# A nanobody against a biotin-binding subunit

## The starting pose

The starting design was a 124-residue nanobody, modelled against the biotin-binding subunit of a *Fervidicoccus fontis* carboxyl transferase (possibly just one domain of it).

Target sequence: MVVVTSKVPGKIVDILVKDGDEVKKNQVLLKIESMKMIIETRSPKDGKVEKIFVSKGDFVQKDKPLLEIS

Starting nanobody: QVQLQESGGGLVQAGESLRLSCAASGGTSSIGAMGWFRQAPGKEREFVASIEWDDGTVYAMDFVKGRFTISRDNSKNTLYLQMNSLKPEDTAVYYCAAARRDSLLIGAEDADYWGQGTQVTVSS

This is the structural model for those sequences.
Amino acid sequence: MVVVTSKVPGKIVDILVKDGDEVKKNQVLLKIESMKMIIETRSPKDGKVEKIFVSKGDFVQKDKPLLEIS
Amino acid sequence: QVQLQESGGGLVQAGESLRLSCAASGGTSSIGAMGWFRQAPGKEREFVASIEWDDGTVYAMDFVKGRFTISRDNSKNTLYLQMNSLKPEDTAVYYCAAARRDSLLIGAEDADYWGQGTQVTVSS
Repeated sequence: MVVVTSKVPGKIVDILVKDGDEVKKNQVLLKIESMKMIIETRSPKDGKVEKIFVSKGDFVQKDKPLLEIS
Repeated sequence: QVQLQESGGGLVQAGESLRLSCAASGGTSSIGAMGWFRQAPGKEREFVASIEWDDGTVYAMDFVKGRFTISRDNSKNTLYLQMNSLKPEDTAVYYCAAARRDSLLIGAEDADYWGQGTQVTVSS
């Protein structure tokens, strides 16, 4: 069980997975816009999305929990 | 000492693709992030994209509009940049860079190690 957190403050601009989805290591899970960059949050391992804590359009701070992978 | 070696540059026509590679060797356990920068003639070196080595988080400048994809090889210390739909304005020397652990690699001042660069030229 791994909780994936935000590395930077920013806005959630895309969520590419749903609760229950199986994911592979390095699969893009969601995208955050911060300044002139797009940050692609990727899965650290093969697993299953257990819970998504955020929605598209949310502003997140550094270290905010984004989702869980089991 | 970490050494970085780029390859895959060349001359292509607008709209074509290139894949750049960067092989890391020597002391690579200290690397926390790797990335690509580019420098066009008469311009400052600019950040293109980077990836955190352990968790795979990608930082990419919006000016490439999803045309470039950074990735890495799980079994080797090799970084890639897939460049699609190339435009003449992408013409530059492309540099591989690496940062030690606990450093975010999004600016040239963040890099601890640099490659020698590989030329990418996109004509008309």

Nothing was measured at the bench: all structures were computed, and each effect was judged from how a model rated the interface. Numbering runs sequentially along each chain and follows no antibody scheme.

The nanobody lay alongside a target strand. Its Val58, Ala60 and Asp62 formed backbone hydrogen bonds with target Glu40, Ile38 and Lys36, respectively. In CDR2, Glu52 and Asp55 made salt bridges to target Lys7, Thr57 leaned on that lysine, and Tyr59 rested on target Ile39. Framework Phe47 and CDR3 Ile106 packed against target Met37.

Each variant added two nanobody mutations to the current lead, initially this design, and was compared with it.

## The CDR2 strand and its neighbors

The first variant combined p.Asp55Glu, at a salt bridge to target Lys7, with p.Tyr59Phe, at the ring touching target Ile39. Predicted binding was improved, and this became the current lead. Glu55 kept the salt bridge, while Phe59 reached target Lys7 and Met37 as well as Ile39. Shedding the hydroxyl may have helped the ring settle into this largely nonpolar patch, though neither mutation was tested alone.

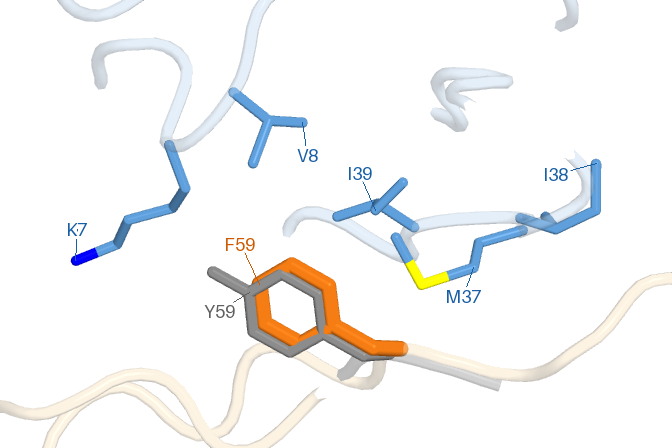
Mutation p.Tyr59Phe, with the old side chain gray, the new one orange, and target residues including Lys7, Met37 and Ile39 blue. Here and below, any dashes link polar atoms that lie close in one sampled model; a bond that most other predictions lack is treated as absent in the text.

Next came p.Ile31Leu, at a CDR1 residue with no stable target contact, and p.Leu104Glu, at a CDR3 residue that grazed target Lys7 and Val8. The calculation strongly disfavored the pair. Neither new side chain held a contact. Leu104 may have mattered more than its light touch suggested, perhaps by supporting its own loop.

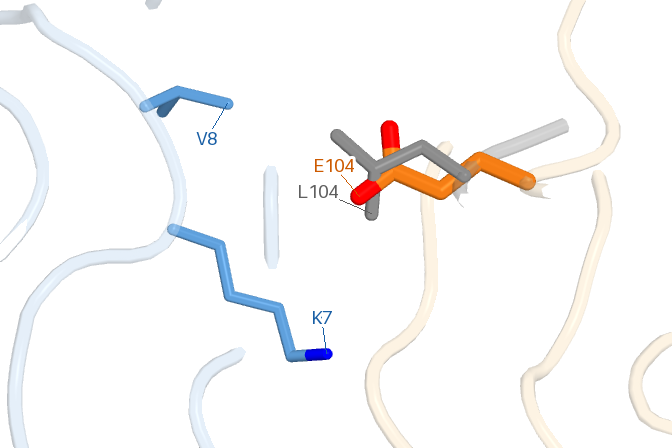
Mutation p.Leu104Glu beside target Lys7 and Val8.

Mutation p.Glu52Asp shortened a salt-bridging partner of target Lys7, while p.Phe59Tyr returned a hydroxyl to the ring contacting target Lys7, Met37 and Ile39. Predicted binding was essentially unchanged, and the current lead stayed. Asp52 lost hold of the target, and Tyr59 kept only Met37 and Ile39. The salt bridge from position 52 thus seemed dispensable, possibly because Glu55 offered another.

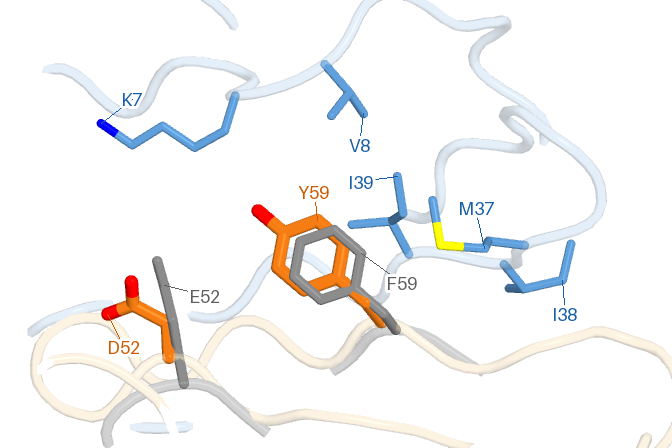
Mutations p.Phe59Tyr and p.Glu52Asp near target Lys7, Met37 and Ile39.

The following variant paired p.Val58Met, where valine packed and backbone-bonded with target Glu40, with p.Phe59Gly, which removed the ring from the Lys7, Met37 and Ile39 patch. It was a far poorer predicted binder. The model could not place it reliably. Glycine both empties a packing site and loosens a strand, a plausible cause, although Met58 may have contributed.

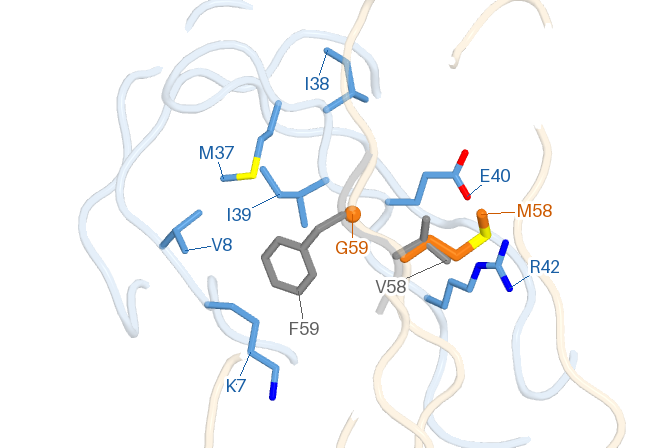
Mutations p.Val58Met and p.Phe59Gly laid onto the current lead's pose, near target Met37, Ile39 and Glu40.

Two peripheral residues changed in p.Ile51Pro and p.Leu104Met: Ile51 had brushed target Arg42, and Leu104 target Lys7 and Val8. The predicted effect was strongly negative, and no dependable pose emerged. Proline lacks a backbone amide hydrogen and might have distorted the strand entering CDR2, but its effect could not be separated from that of Met104.

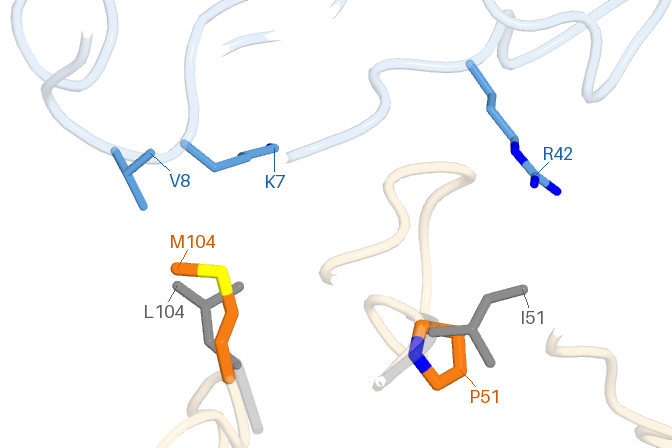
Mutations p.Leu104Met and p.Ile51Pro near target Lys7, Val8 and Arg42.

## Around target Lys7 and Glu40

Mutation p.Glu52Leu replaced an acid that packed and paired with target Lys7, and p.Val58Thr replaced the valine lying against target Glu40. Together they were predicted to strengthen binding, and the variant became the current lead. Leu52 packed on Lys7 without a salt bridge. Thr58 kept the backbone bond to Glu40 but not the packing, and nanobody Met61 gained contact with target Met37. Lysine's long hydrocarbon stem can accommodate a leucine, and threonine keeps valine's strand-friendly branching while adding polarity; either could have helped.

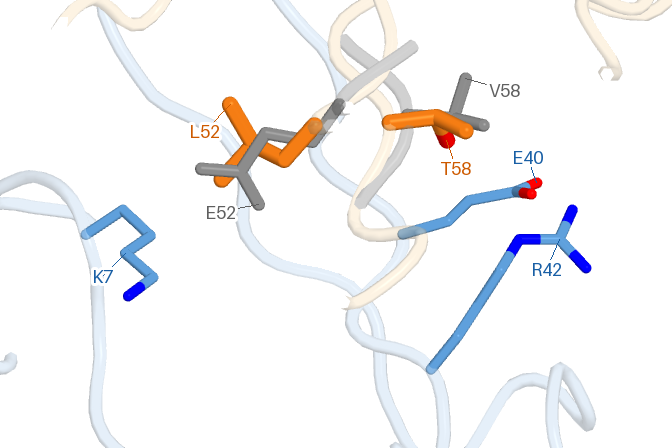
Mutations p.Val58Thr and p.Glu52Leu near target Lys7, Glu40 and Arg42.

Then p.Glu55Asp shortened the remaining salt-bridging partner of target Lys7, and p.Leu104Pro altered the light contact with target Lys7 and Val8. Predicted binding was reduced. Asp55 kept the bridge, Pro104 still skimmed both residues, and Thr58 gained a hydrogen bond to target Glu40, but Phe59 lost target Met37. With the charge pair intact, a proline-induced change in CDR3 was a reasonable suspect.

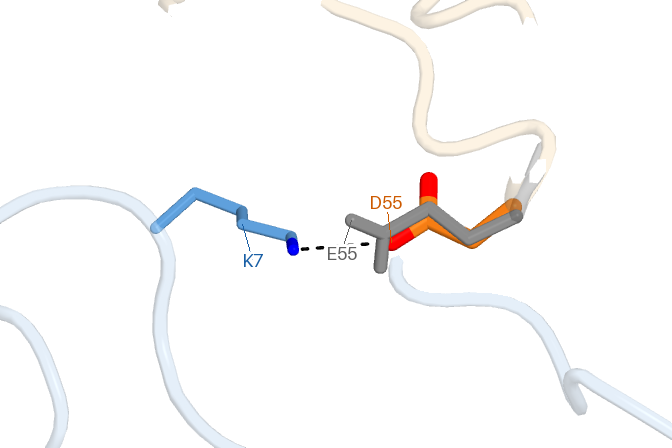
Mutation p.Glu55Asp beside target Lys7.

## CDR3 and the edges of the Met37 patch

Within CDR3, p.Leu104Arg put a charge where leucine had grazed target Lys7 and Val8, and p.Ile106Leu reshaped a contact with target Met37. This variant was heavily disfavored by the calculation. Yet Arg104 hydrogen-bonded to the backbone of Lys7, Leu106 still met Met37, and nanobody Glu55 and Thr57 gained packing on Lys7. Phe59 again lost Met37, which may have mattered, but the contacts did not explain so large a drop.

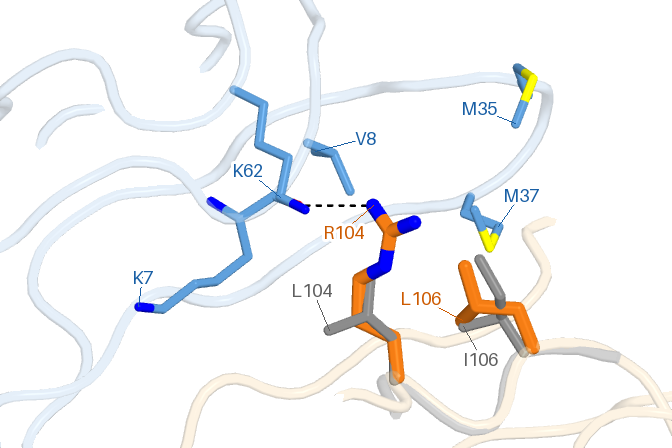
Mutations p.Leu104Arg and p.Ile106Leu near target Lys7, Val8, Met35, Met37 and Lys62.

Mutation p.Thr57Ser trimmed a residue that lightly touched target Lys7 and the stretch from Ile39 to Arg42. It came with p.Leu104Phe, at the leucine next to target Lys7 and Val8. The pair was predicted to weaken binding greatly, and its placement was uncertain. Serine could have loosened the strand, or the rigid ring could have fitted poorly in CDR3.

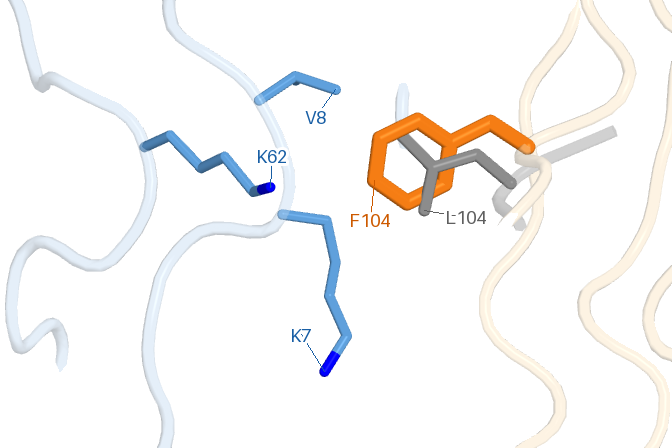
Mutation p.Leu104Phe near target Lys7, Val8 and Lys62.

In the next variant, p.Gly56Arg added a long side chain where glycine had just reached target Glu40 and Arg42, and p.Phe59Met replaced the ring on target Lys7, Met37 and Ile39. Predicted binding fell sharply, leaving no trustworthy pose. Arg56 might have been repelled by Arg42, and flexible methionine might have substituted poorly for a flat ring.

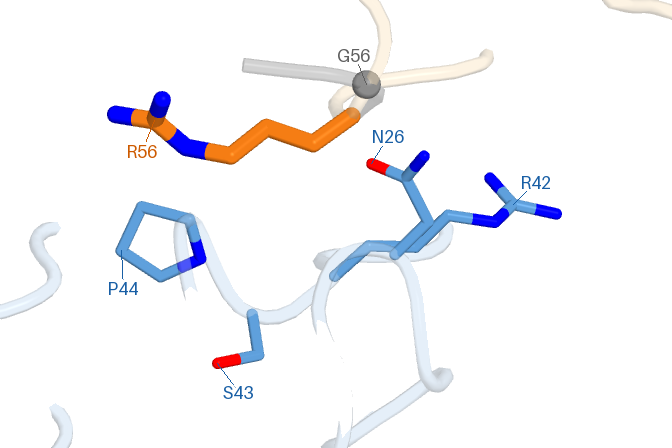
Mutation p.Gly56Arg near target Asn26, Arg42, Ser43 and Pro44.

Two starting residues returned with p.Thr58Val, at the backbone bond to target Glu40, and p.Phe59Tyr, at the neighboring ring on target Lys7, Met37 and Ile39. The result was a much poorer predicted binder. Val58 kept the backbone bond, and Glu55 gained a backbone hydrogen bond with target Asn26. However, Tyr59 now touched target Val8 and Ile39, and both it and Met61 were off Met37. Tyrosine had been tolerated earlier, so its cost, if any, seemed to depend on its neighbors.

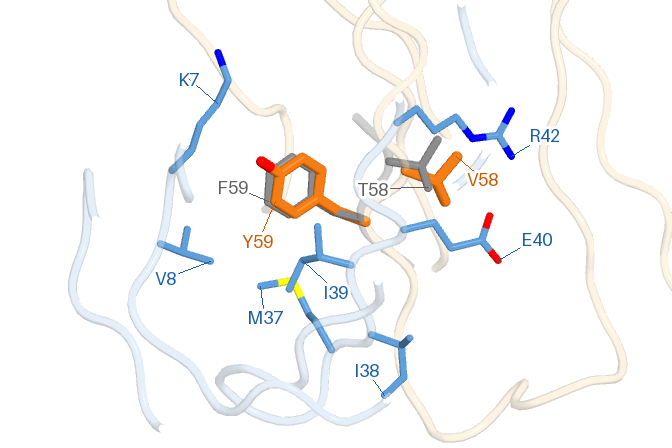
Mutations p.Phe59Tyr and p.Thr58Val near target Val8, Met37, Ile39 and Glu40.

Both p.Phe59Arg and p.Ile106Met replaced residues that packed against target Met37, with Phe59 also covering Lys7 and Ile39. The predicted effect was large and negative. No reliable pose was found. Arginine would bring a positive charge onto a greasy surface beside Lys7, probably a poor match.

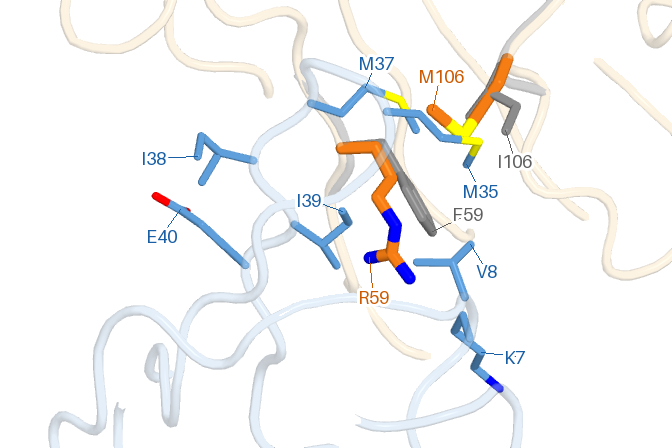
Mutations p.Phe59Arg and p.Ile106Met laid onto the current lead's pose, near target Lys7, Met37 and Ile39.

## The flanks of Lys7 and the CDR2 turn

Two leucines shrank in p.Leu52Val and p.Leu104Gly; the first had packed on target Lys7, and the second had skimmed Lys7 and Val8. Predicted binding was much reduced. Val52 still packed on Lys7 and Thr58 gained a hydrogen bond to target Glu40, whereas Gly104 held no contact. Every variant lacking Leu104 had now fared worse, suggesting a structural role, though each carried a second mutation.

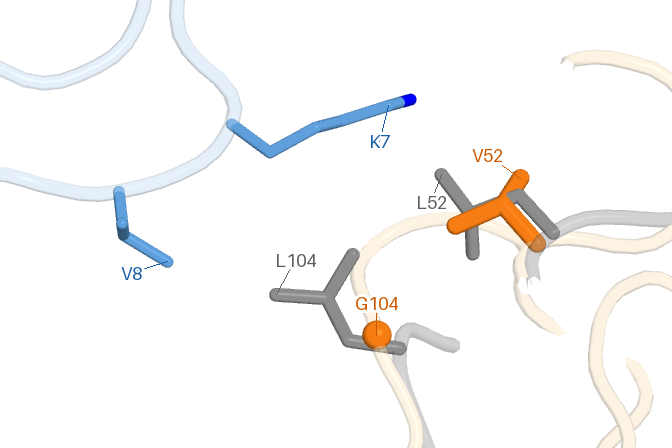
Mutations p.Leu52Val and p.Leu104Gly near target Lys7 and Val8.

Mutation p.Phe59Arg, removing the ring from target Lys7, Met37 and Ile39, was then combined with p.Ile106Leu, at the CDR3 contact with Met37. The calculation disfavored this by a wide margin, and could not settle on a pose. Arg59 was again a suspect, but both of its variants also replaced Ile106.

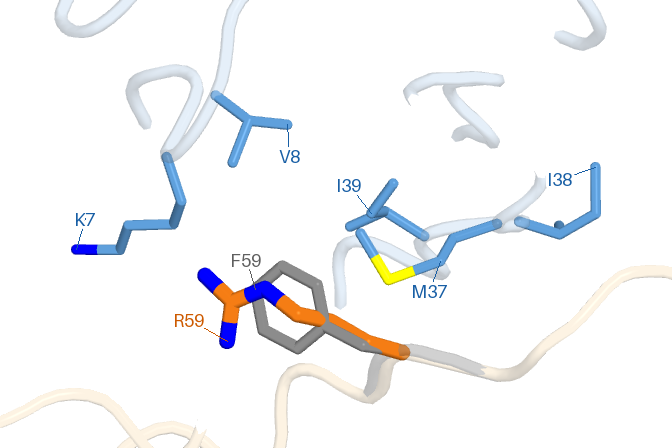
Mutation p.Phe59Arg laid onto the current lead's pose, near target Lys7, Met37 and Ile39.

Next, p.Leu52Asp put an acid in place of the leucine on target Lys7, and p.Thr57Ile made a light contact with target Lys7 and Ile39 through Arg42 bulkier and nonpolar. These were predicted to weaken binding severely, with no credible placement. Asp52 had been tolerated in an earlier background, so the cause may have been crowding by Ile57, loss of the leucine's packing, or both.

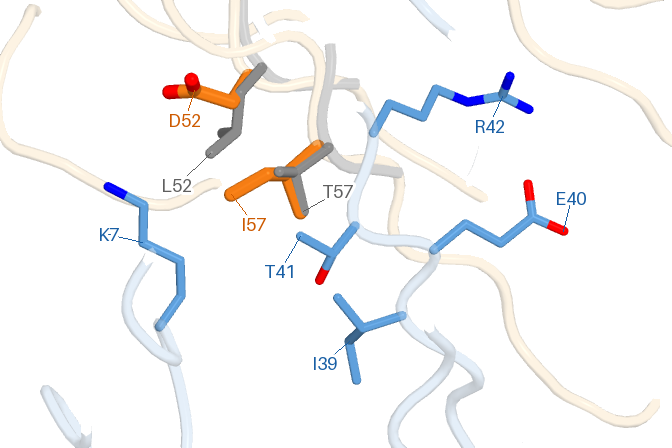
Mutations p.Thr57Ile and p.Leu52Asp near target Lys7 and Ile39 through Arg42.

Mutation p.Glu55Asp shortened the acid paired with target Lys7, while p.Gly56Ala added a methyl group where glycine had brushed target Glu40 and Arg42. The predicted effect was positive, making this the current lead. Asp55 kept its salt bridge, Ala56 formed a backbone hydrogen bond with Arg42, and Thr58 gained a hydrogen bond to Glu40, although Met61 lost target Met37. Alanine may have steadied the turn without arginine's bulk or charge, but it was not tested alone.

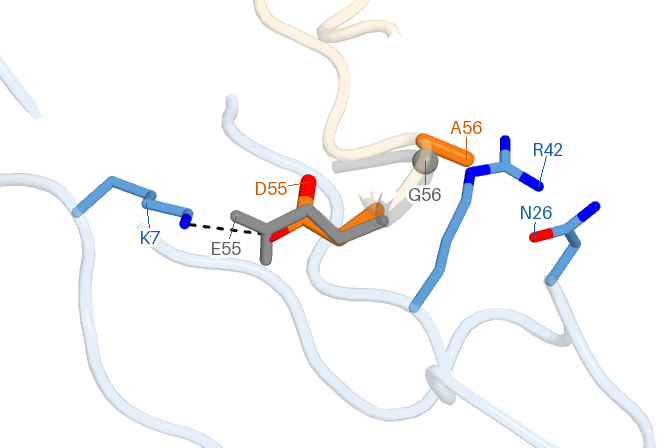
Mutations p.Glu55Asp and p.Gly56Ala near target Lys7, Asn26 and Arg42.

## What the target wants

That last variant was the best overall, a far better predicted binder than the start, although its modelled interface was only moderately confident. It carried p.Glu52Leu, p.Gly56Ala, p.Val58Thr and p.Tyr59Phe, with position 55 back at aspartate.

Final nanobody: QVQLQESGGGLVQAGESLRLSCAASGGTSSIGAMGWFRQAPGKEREFVASILWDDATTFAMDFVKGRFTISRDNSKNTLYLQMNSLKPEDTAVYYCAAARRDSLLIGAEDADYWGQGTQVTVSS

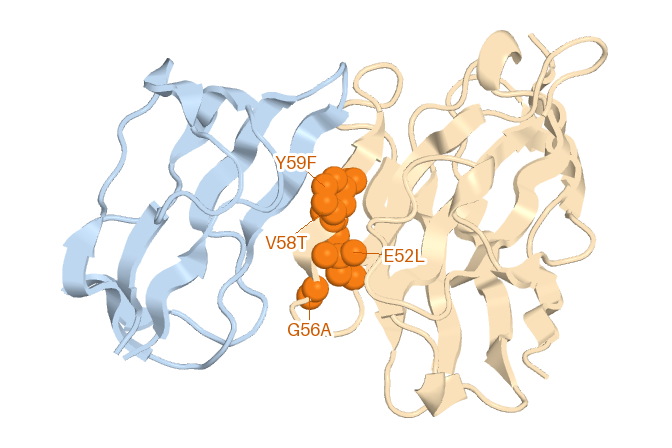
The final complex, with the target pale blue, the nanobody pale orange, and side chains that differ from the start as orange spheres.

The predictions favored a binder that paired its backbone with the target's Lys36 to Glu40 stretch through positions 58, 60 and 62, even though nanobody Asp62 ended up near the like-charged target Glu33. Threonine at 58 offered an additional bond to Glu40, and a small alanine at 56 went with a backbone bond to target Arg42.

Target Lys7 was best served by one acid at 55, with Leu52 and Thr57 packing alongside. The target's Met37 and Ile39 patch favored an aromatic ring at 59, preferably phenylalanine, with Phe47 and Ile106 also covering Met37.

The calculations argued against nonaromatic residues at 59, proline at 51, arginine at 56, and replacing Thr57, Leu104 or Ile106, though all of this evidence came from paired mutations. Leu104 deserved particular caution: it hardly met the target, yet every variant that replaced it was a poorer predicted binder.